Researcher: A proline juts from a loop beside a cysteine on our target, a TusA-related sulfurtransferase from Marinomonas.

The target sequence is: MLPIDTTEYDVFIDALEDRCPMPLLKTKMALTKMSMNGRLCIVASDEGSMKDIPRYIEMSEYIMEQSQIIDGVYMFVIRKGDV

The starting minibinder, 94 residues long, is: QEEEEEEEELIEAAKETLIEMINIFNEKIGDDEELVKEIIKKLNKIDDNKELIKQLRKIAKLLDKKKPPEEAEELKKELIYNAKRFVDFFEEQQ

This is the structural model for those sequences.
């Protein structure tokens, strides 16, 4: 029961049934294919992904716009920004 | 057909992820060009699942032998952890 309006995002990834490192890899693959300034939303429940995704984005040129936990579900909103 | 294309994309995504992390690690250890070149050469050999497993194991061993400054110890551990997790994942795909 997540109040997510997927119409706000260029890509939405439902990774709730995925285990580490699949949520991270799906995020990377989607960001590679996205247009600049596009927005990706991914939801995941794997605890390893809670650390992997934010750490990867922090090391990257992508922008973490939202990071929250709702009822054991991790939600990340990532924008593919220019430099 | 589609599964083979998806596997190739996963392999490339894993390689690109590790390259990005290795470059950041190298900045923190004071630019060890020989280590980075050796790791990148091993990553460039990866064309399929079996080669990925082989090369990432070698990379994890190379990283384990490097004694970085204290500031980079956690990143070294994370690099090795991620390399091993990729190995485990791709072994399960076989």
């Amino acid at each position: 029961m997540l109040p997510i309006d997927t119409t706000e995002y260029d890509v939405f990834i439902d990774a709730l049934e995925d285990r580490c490192p699949m949520p991270l890899l799906k995020t990377k693959m989607a960001l590679t294919k996205m247009s600049m300034n596009g927005r990706l939303c991914i939801v995941a429940s794997d605890e390893g992904s809670m650390k992997d995704i934010p750490r990867y984005i922090e090391m990257s040129e992508y922008i973490m716009e939202q990071s929250q936990i709702i009822d054991g579900v991790y939600m990340f909103v990532i924008r593919k920004g220019d430099v | 057909q589609e599964e083979e294309e998806e596997e190739e994309e996963l392999i490339e995504a894993a390689k690109e992820t590790l390259i990005e992390m290795i470059n950041i690690f190298n900045e923190k250890i004071g630019d060890d060009e020989e280590l980075v070149k050796e790791i990148i050469k091993k990553l460039n050999k990866i064309d399929d699942n079996k080669e990925l497993i082989k090369q990432l194991r070698k990379i994890a061993k190379l990283l384990d032998k490097k004694k970085p400054p204290e500031e980079a110890e956690e990143l070294k551990k994370e690099l090795i952890y991620n390399a091993k997790r990729f190995v485990d994942f791709f072994e399960e795909q076989q």

How do they meet?

Modeller: Binder helix 4 covers that proline, target P21, while helix 1 lies against target L25, K28, M29, Y56 and M59. Every structure and outcome here is computed, so plausible but unconfirmed by measurement. Mutated residues are always the binder's, and their contacts are the target's.

Researcher: The first candidate has E20D and E78D. E20 forms a salt bridge with K28 and hydrogen-bonds to Y56, while E78 pairs with R55.

Modeller: Predicted binding is greatly improved, making this the running best. Both aspartates keep those partners, and binder E16, M21 and F89 gain T32, Y56 and L25 respectively. Shorter acids may draw the helices closer while preserving the charge pairs.

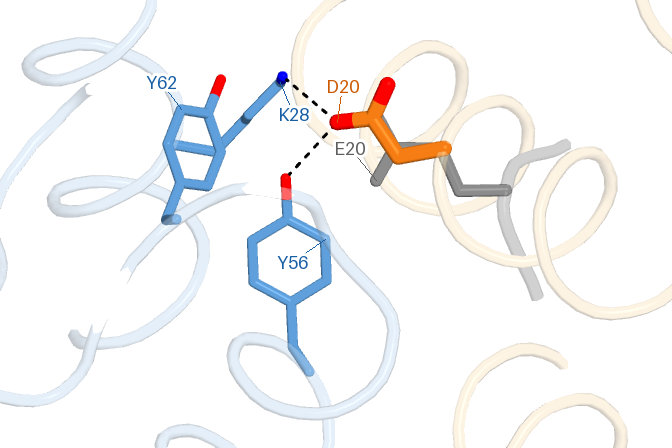
E20D, with the old side chain gray, the new one orange, and target K28, Y56 and Y62 blue. Throughout, dashed lines are the polar contacts of just the one model drawn; the text follows the consensus of the predictions, so the two can differ.

Researcher: What about F89W and E92Q? F89 rests on P21, M22 and L25, and E92 grazes R19.

Modeller: They are expected to reduce affinity. W89 misses L25, and Q92 has no steady partner. Either the altered ring fit or the lost charge could matter.

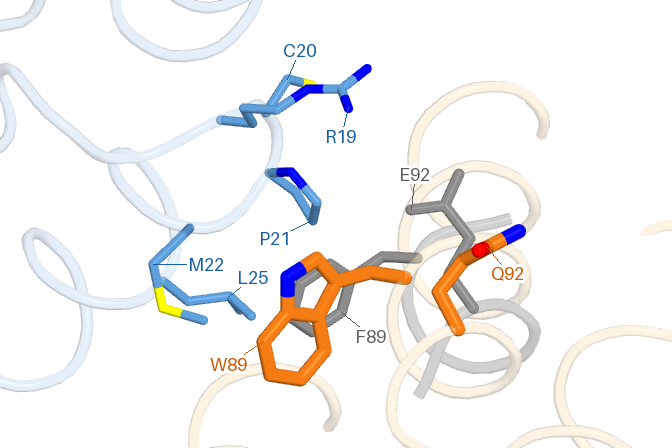
F89W and E92Q beside target R19, P21, M22 and L25.

Researcher: And E16K, Y81H, F89M and E92D? E16 hydrogen-bonds to T32, Y81 brushes R55, and the others face the proline loop.

Modeller: Predicted binding is sharply reduced. No reliable pose emerges, so contacts cannot explain why, though a lysine near target K28 might be repelled.

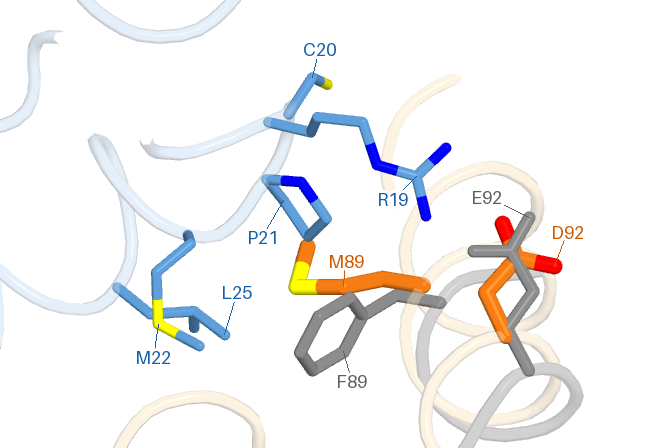
F89M and E92D overlaid on the earlier pose, near target R19, P21 and M22.

Researcher: A13 sits against K28, and F86 covers P21, L24 and L25. What do A13P and F86L do?

Modeller: They are predicted to impair binding severely, leaving the binder's placement uncertain. Proline may distort helix 1, and leucine offers less surface than the ring.

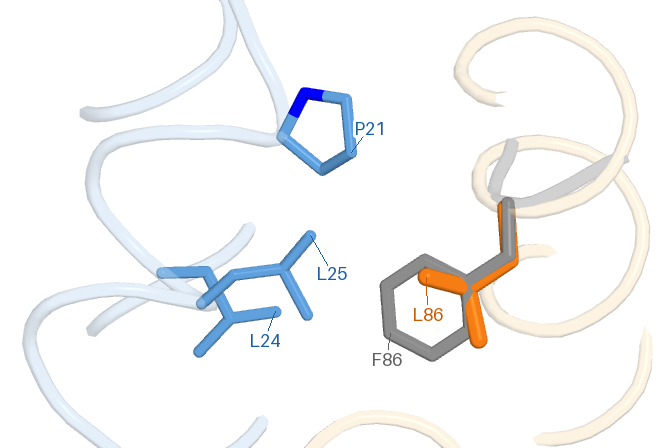
F86L overlaid on the earlier pose, with target P21, L24 and L25.

Researcher: How about L10F and E16M? L10 touches M22, L25 and M29, and E16 bonds to T32.

Modeller: Predicted binding is reduced. F10 trades L25 for K26, M16 meets T32 without the hydrogen bond, and binder M21 loses Y56. The extra bulk may shift helix 1.

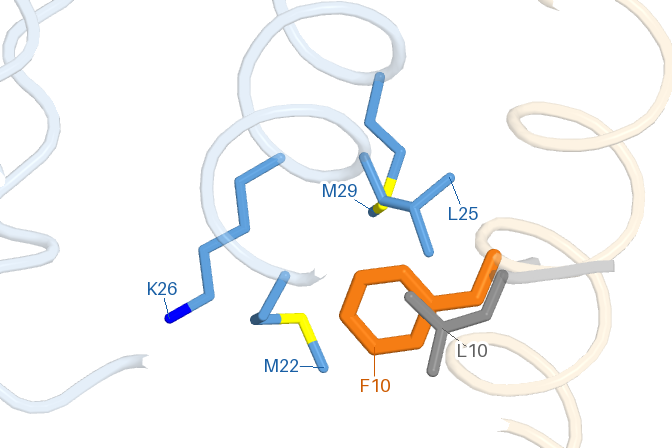
L10F among target M22, L25, K26 and M29.

Researcher: Take I24V and E74Q. I24 leans on M59, while E74 has no steady partner.

Modeller: The pair is expected to enhance affinity and joins the running best. V24 still meets M59, and Q74 stays free. A smaller side chain or less negative charge may help, but the contacts don't say.

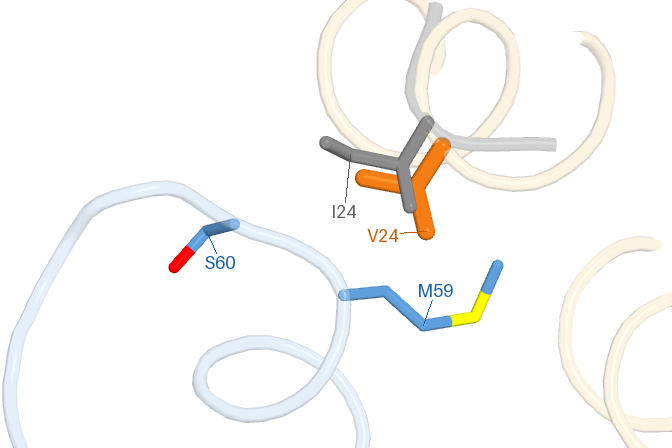
I24V beside target M59 and S60.

Researcher: What of E9R, V24M, L75F and Y81Q? E9 pairs with K33, V24 and L75 touch M59, and Y81 now rests on R55.

Modeller: Predicted binding is reduced. Both larger residues keep M59, but the K33 salt bridge and position 81's contact disappear, and binder R85 switches from C20 to D52. Reversing the charge facing K33 plausibly contributes.

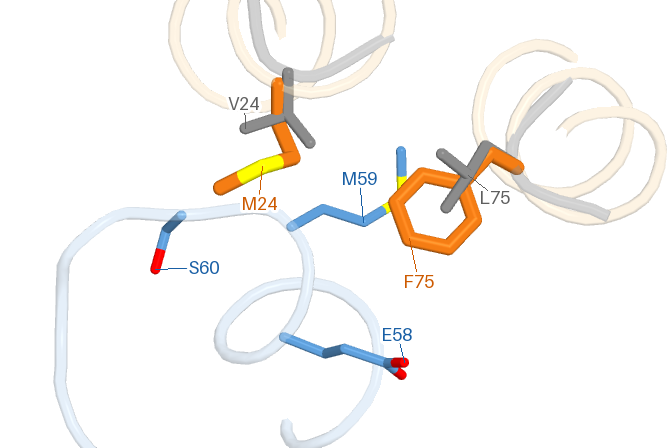
V24M and L75F around target E58, M59 and S60.

Researcher: A13S and F86Y each add a hydroxyl, one by K28, the other over P21, L24 and L25. What follows?

Modeller: Expected affinity drops steeply. S13 hydrogen-bonds to the L25 backbone and touches M29, while Y86 loses L24. Burying hydroxyls on this greasy surface probably costs more than one bond repays.

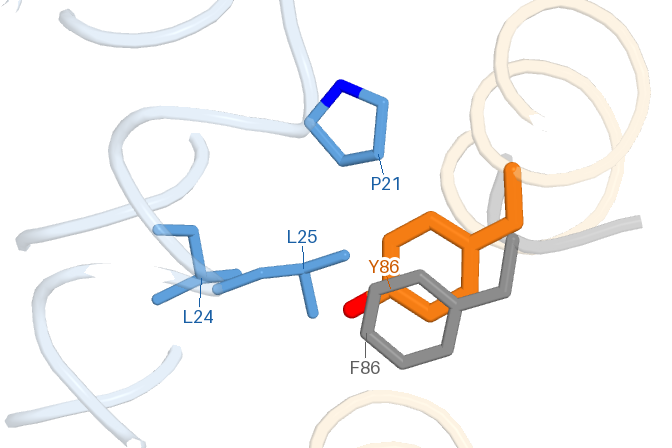
F86Y against target P21, L24 and L25.

Researcher: And R85I with F89V? R85 hydrogen-bonds to the C20 backbone, and F89 spans P21, M22 and L25.

Modeller: This candidate is predicted to impair binding. I85 settles on P21 without that bond, and V89 seems too short to reach L25.

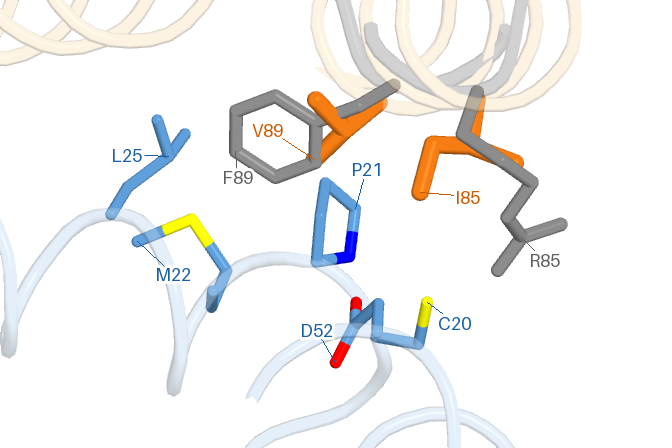
F89V and R85I near target C20, P21, M22 and L25.

Researcher: Suppose E16L replaces the acid bonded to T32, and F89I replaces that same ring.

Modeller: Predicted binding is reduced. L16 lies against K28 instead, and I89 misses L25. Either lost contact could be responsible.

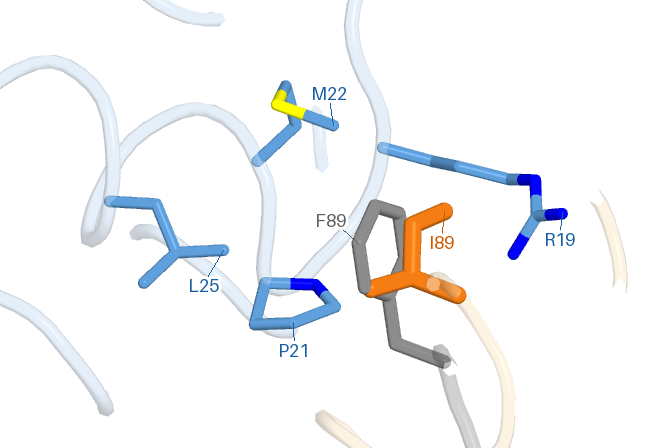
F89I with target R19, P21, M22 and L25.

Researcher: What happens with E9A and L10A, where E9 pairs with K33 and L10 contacts M22, L25 and M29?

Modeller: They are expected to reduce affinity. Both alanines only skim the target, and binder R85 loses its C20 bond, suggesting a looser fit.

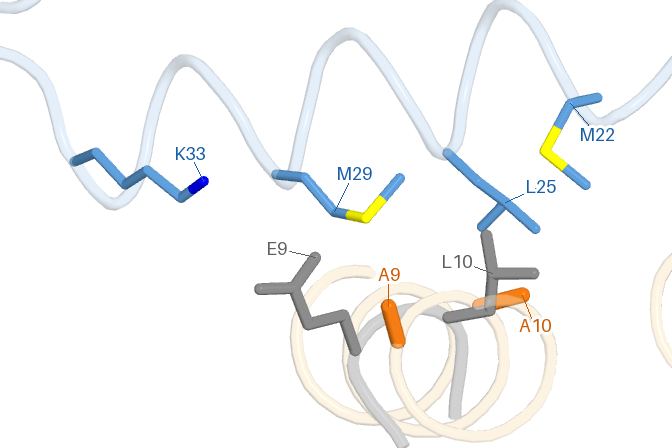
L10A and E9A facing target M22, L25, M29 and K33.

Researcher: Consider T17V, V24L, F86L and F89M. T17 touches Y56, V24 touches M59, and both phenylalanines cover P21 and L25.

Modeller: Predicted binding is greatly reduced. V17 adds target L24, L25 and K28, and binder L24 adds R55, but L86 keeps only P21 and M89 only M22. Losing both rings probably outweighs the gains.

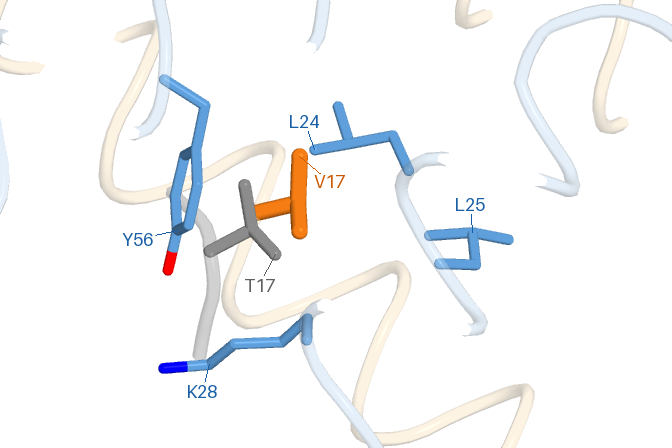
T17V among target L24, L25, K28 and Y56.

Researcher: How do L10A, D20E, V24I and R85F fare? L10 lies on the M22 patch, D20 holds K28 and Y56, V24 meets M59, and R85 bonds to C20.

Modeller: They are predicted to impair binding heavily, and no trustworthy pose remains. Two mutations undo earlier shortenings, which may contribute.

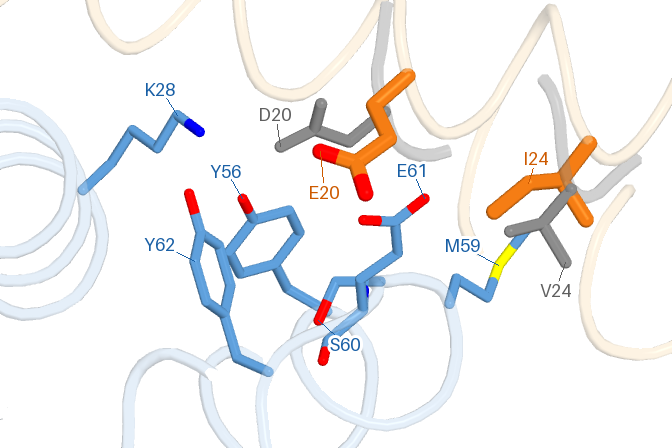
D20E and V24I overlaid on the earlier pose, near target K28, Y56 and M59.

Researcher: And A14K, E16L, V24T and L75I? A14 grazes L25, E16 bonds to T32, and the other two flank M59.

Modeller: Expected affinity is far lower, with no dependable placement to interpret. Lysine might be poorly tolerated beside the target's hydrophobic L25.

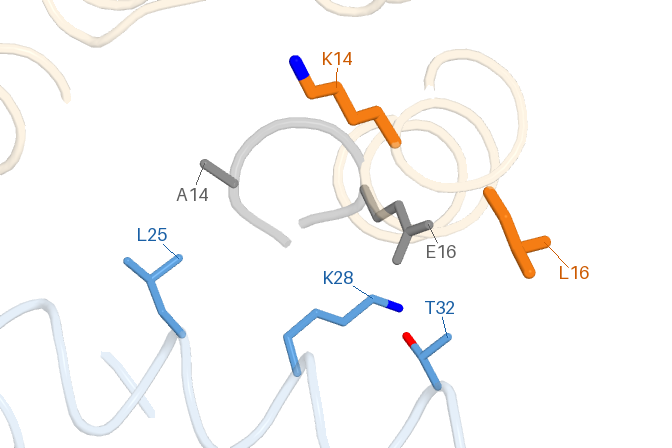
E16L and A14K overlaid on the earlier pose, with target L25, K28 and T32.

Researcher: M21 lies across Y56 and M59, and F89 across P21, M22 and L25. What about M21N with F89L?

Modeller: Predicted binding is strongly reduced. The pose is unresolved, but removing hydrophobic surface from two patches at once is a plausible cause.

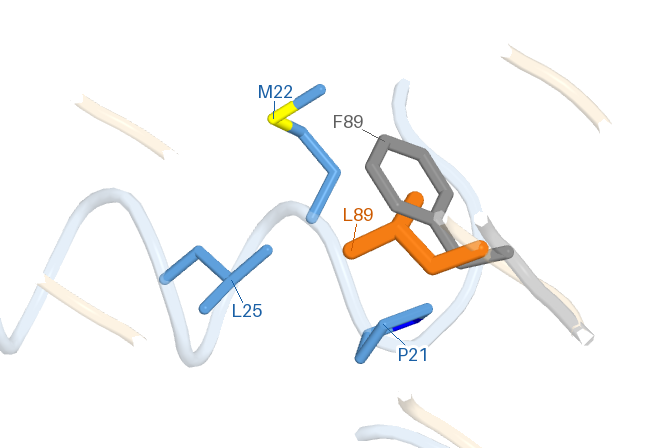
F89L overlaid on the earlier pose, beside target P21, M22 and L25.

Researcher: What about A13Q, D20Q, R85Q and E92L? A13 and D20 meet K28, R85 bonds to C20, and E92 now pairs with R19.

Modeller: They are expected to reduce affinity greatly, and no clear pose forms. Two salt-bridging acids are gone, and glutamine may crowd position 13.

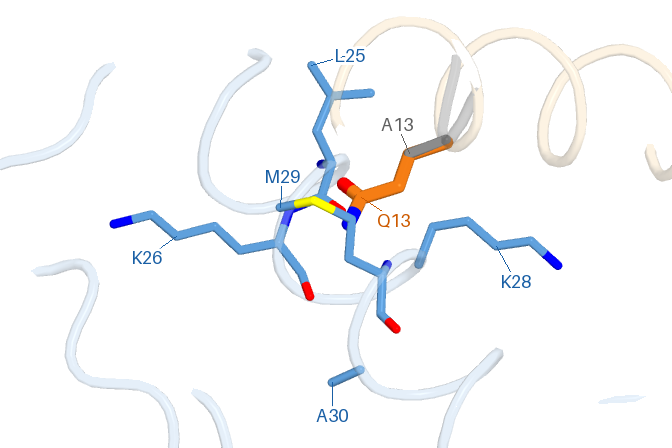
A13Q overlaid on the earlier pose, near target L25, K28 and M29.

Researcher: Take L10D, N82Q, R85V and F89W. L10 and F89 share M22 and L25, N82 brushes L24, D52 and R55, and R85 bonds to C20.

Modeller: Predicted binding is improved, and all four enter the running best. V85 rests on P21, W89 spans R19, P21 and M22, and D10 and Q82 make only glancing contact. Valine and tryptophan may enclose the proline well together. Still, F89W also appears in a losing candidate, and no mutation can be credited alone.

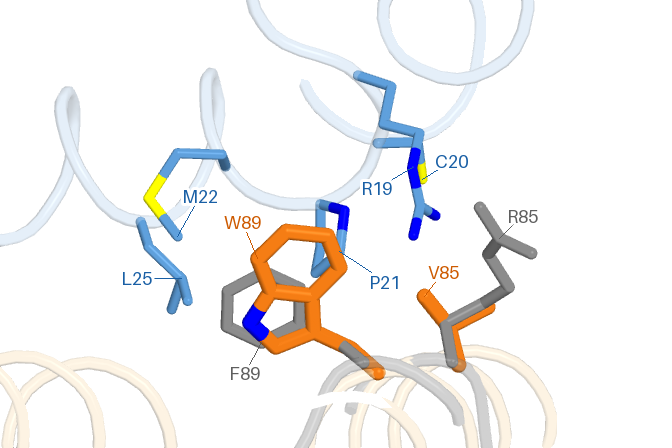
F89W and R85V around target R19, C20, P21 and M22.

Researcher: And T17I with Y81R? T17 touches Y56, while Y81 currently has no steady partner.

Modeller: Predicted binding is essentially unchanged, so neither is kept. I17 adds L24, L25 and K28, while R81 stays free. More contact evidently need not bring a predicted gain.

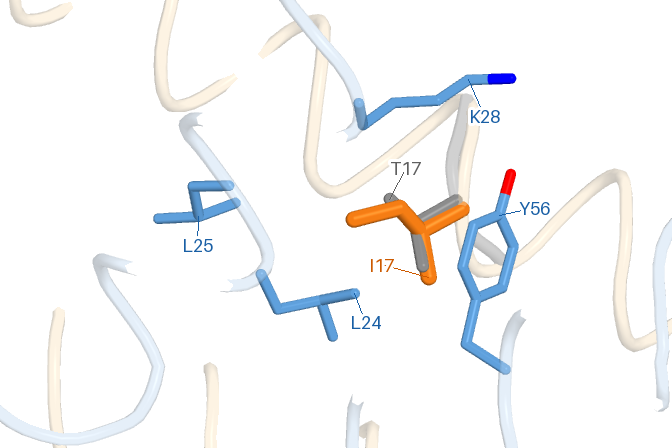
T17I among target L24, L25, K28 and Y56.

Researcher: Which design is best overall?

Modeller: The one carrying L10D, E20D, I24V, E74Q, E78D, N82Q, R85V and F89W. Its interface is confidently modelled, and predicted binding is greatly improved over the start.

Its sequence is: QEEEEEEEEDIEAAKETLIDMINVFNEKIGDDEELVKEIIKKLNKIDDNKELIKQLRKIAKLLDKKKPPEEAEQLKKDLIYQAKVFVDWFEEQQ

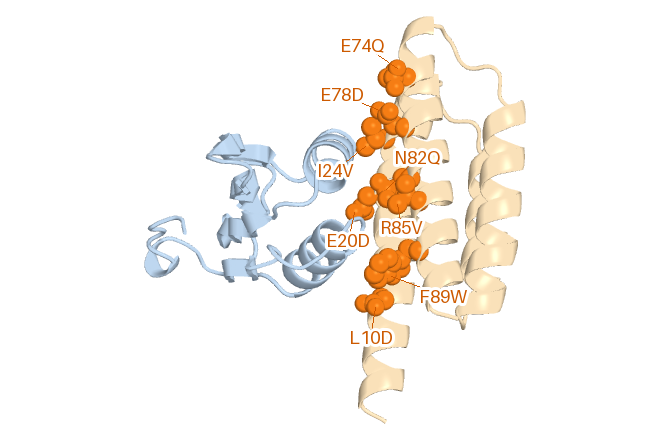
The final complex, target pale blue and binder pale orange, with changed side chains as orange spheres.

Researcher: So what does this target want from a binder?

Modeller: The predictions favor short acids at binder positions 20 and 78, facing target K28 and Y56, and R55, respectively. They favor aromatic rings at 86 and 89 over the target's P21 patch, with W89 accompanied by V85 in the best design. Hydrophobic binder M21, V24 and L75 surround target M59, small A13 fits against the target helix, and binder E16 and E92 supply polar partners for T32 and R19.

They disfavor aliphatic replacements for those rings, a hydroxyl at 86, proline or polar residues at 13, and losing the acid at 16. Since every candidate combines mutations, each single-position preference remains an inference.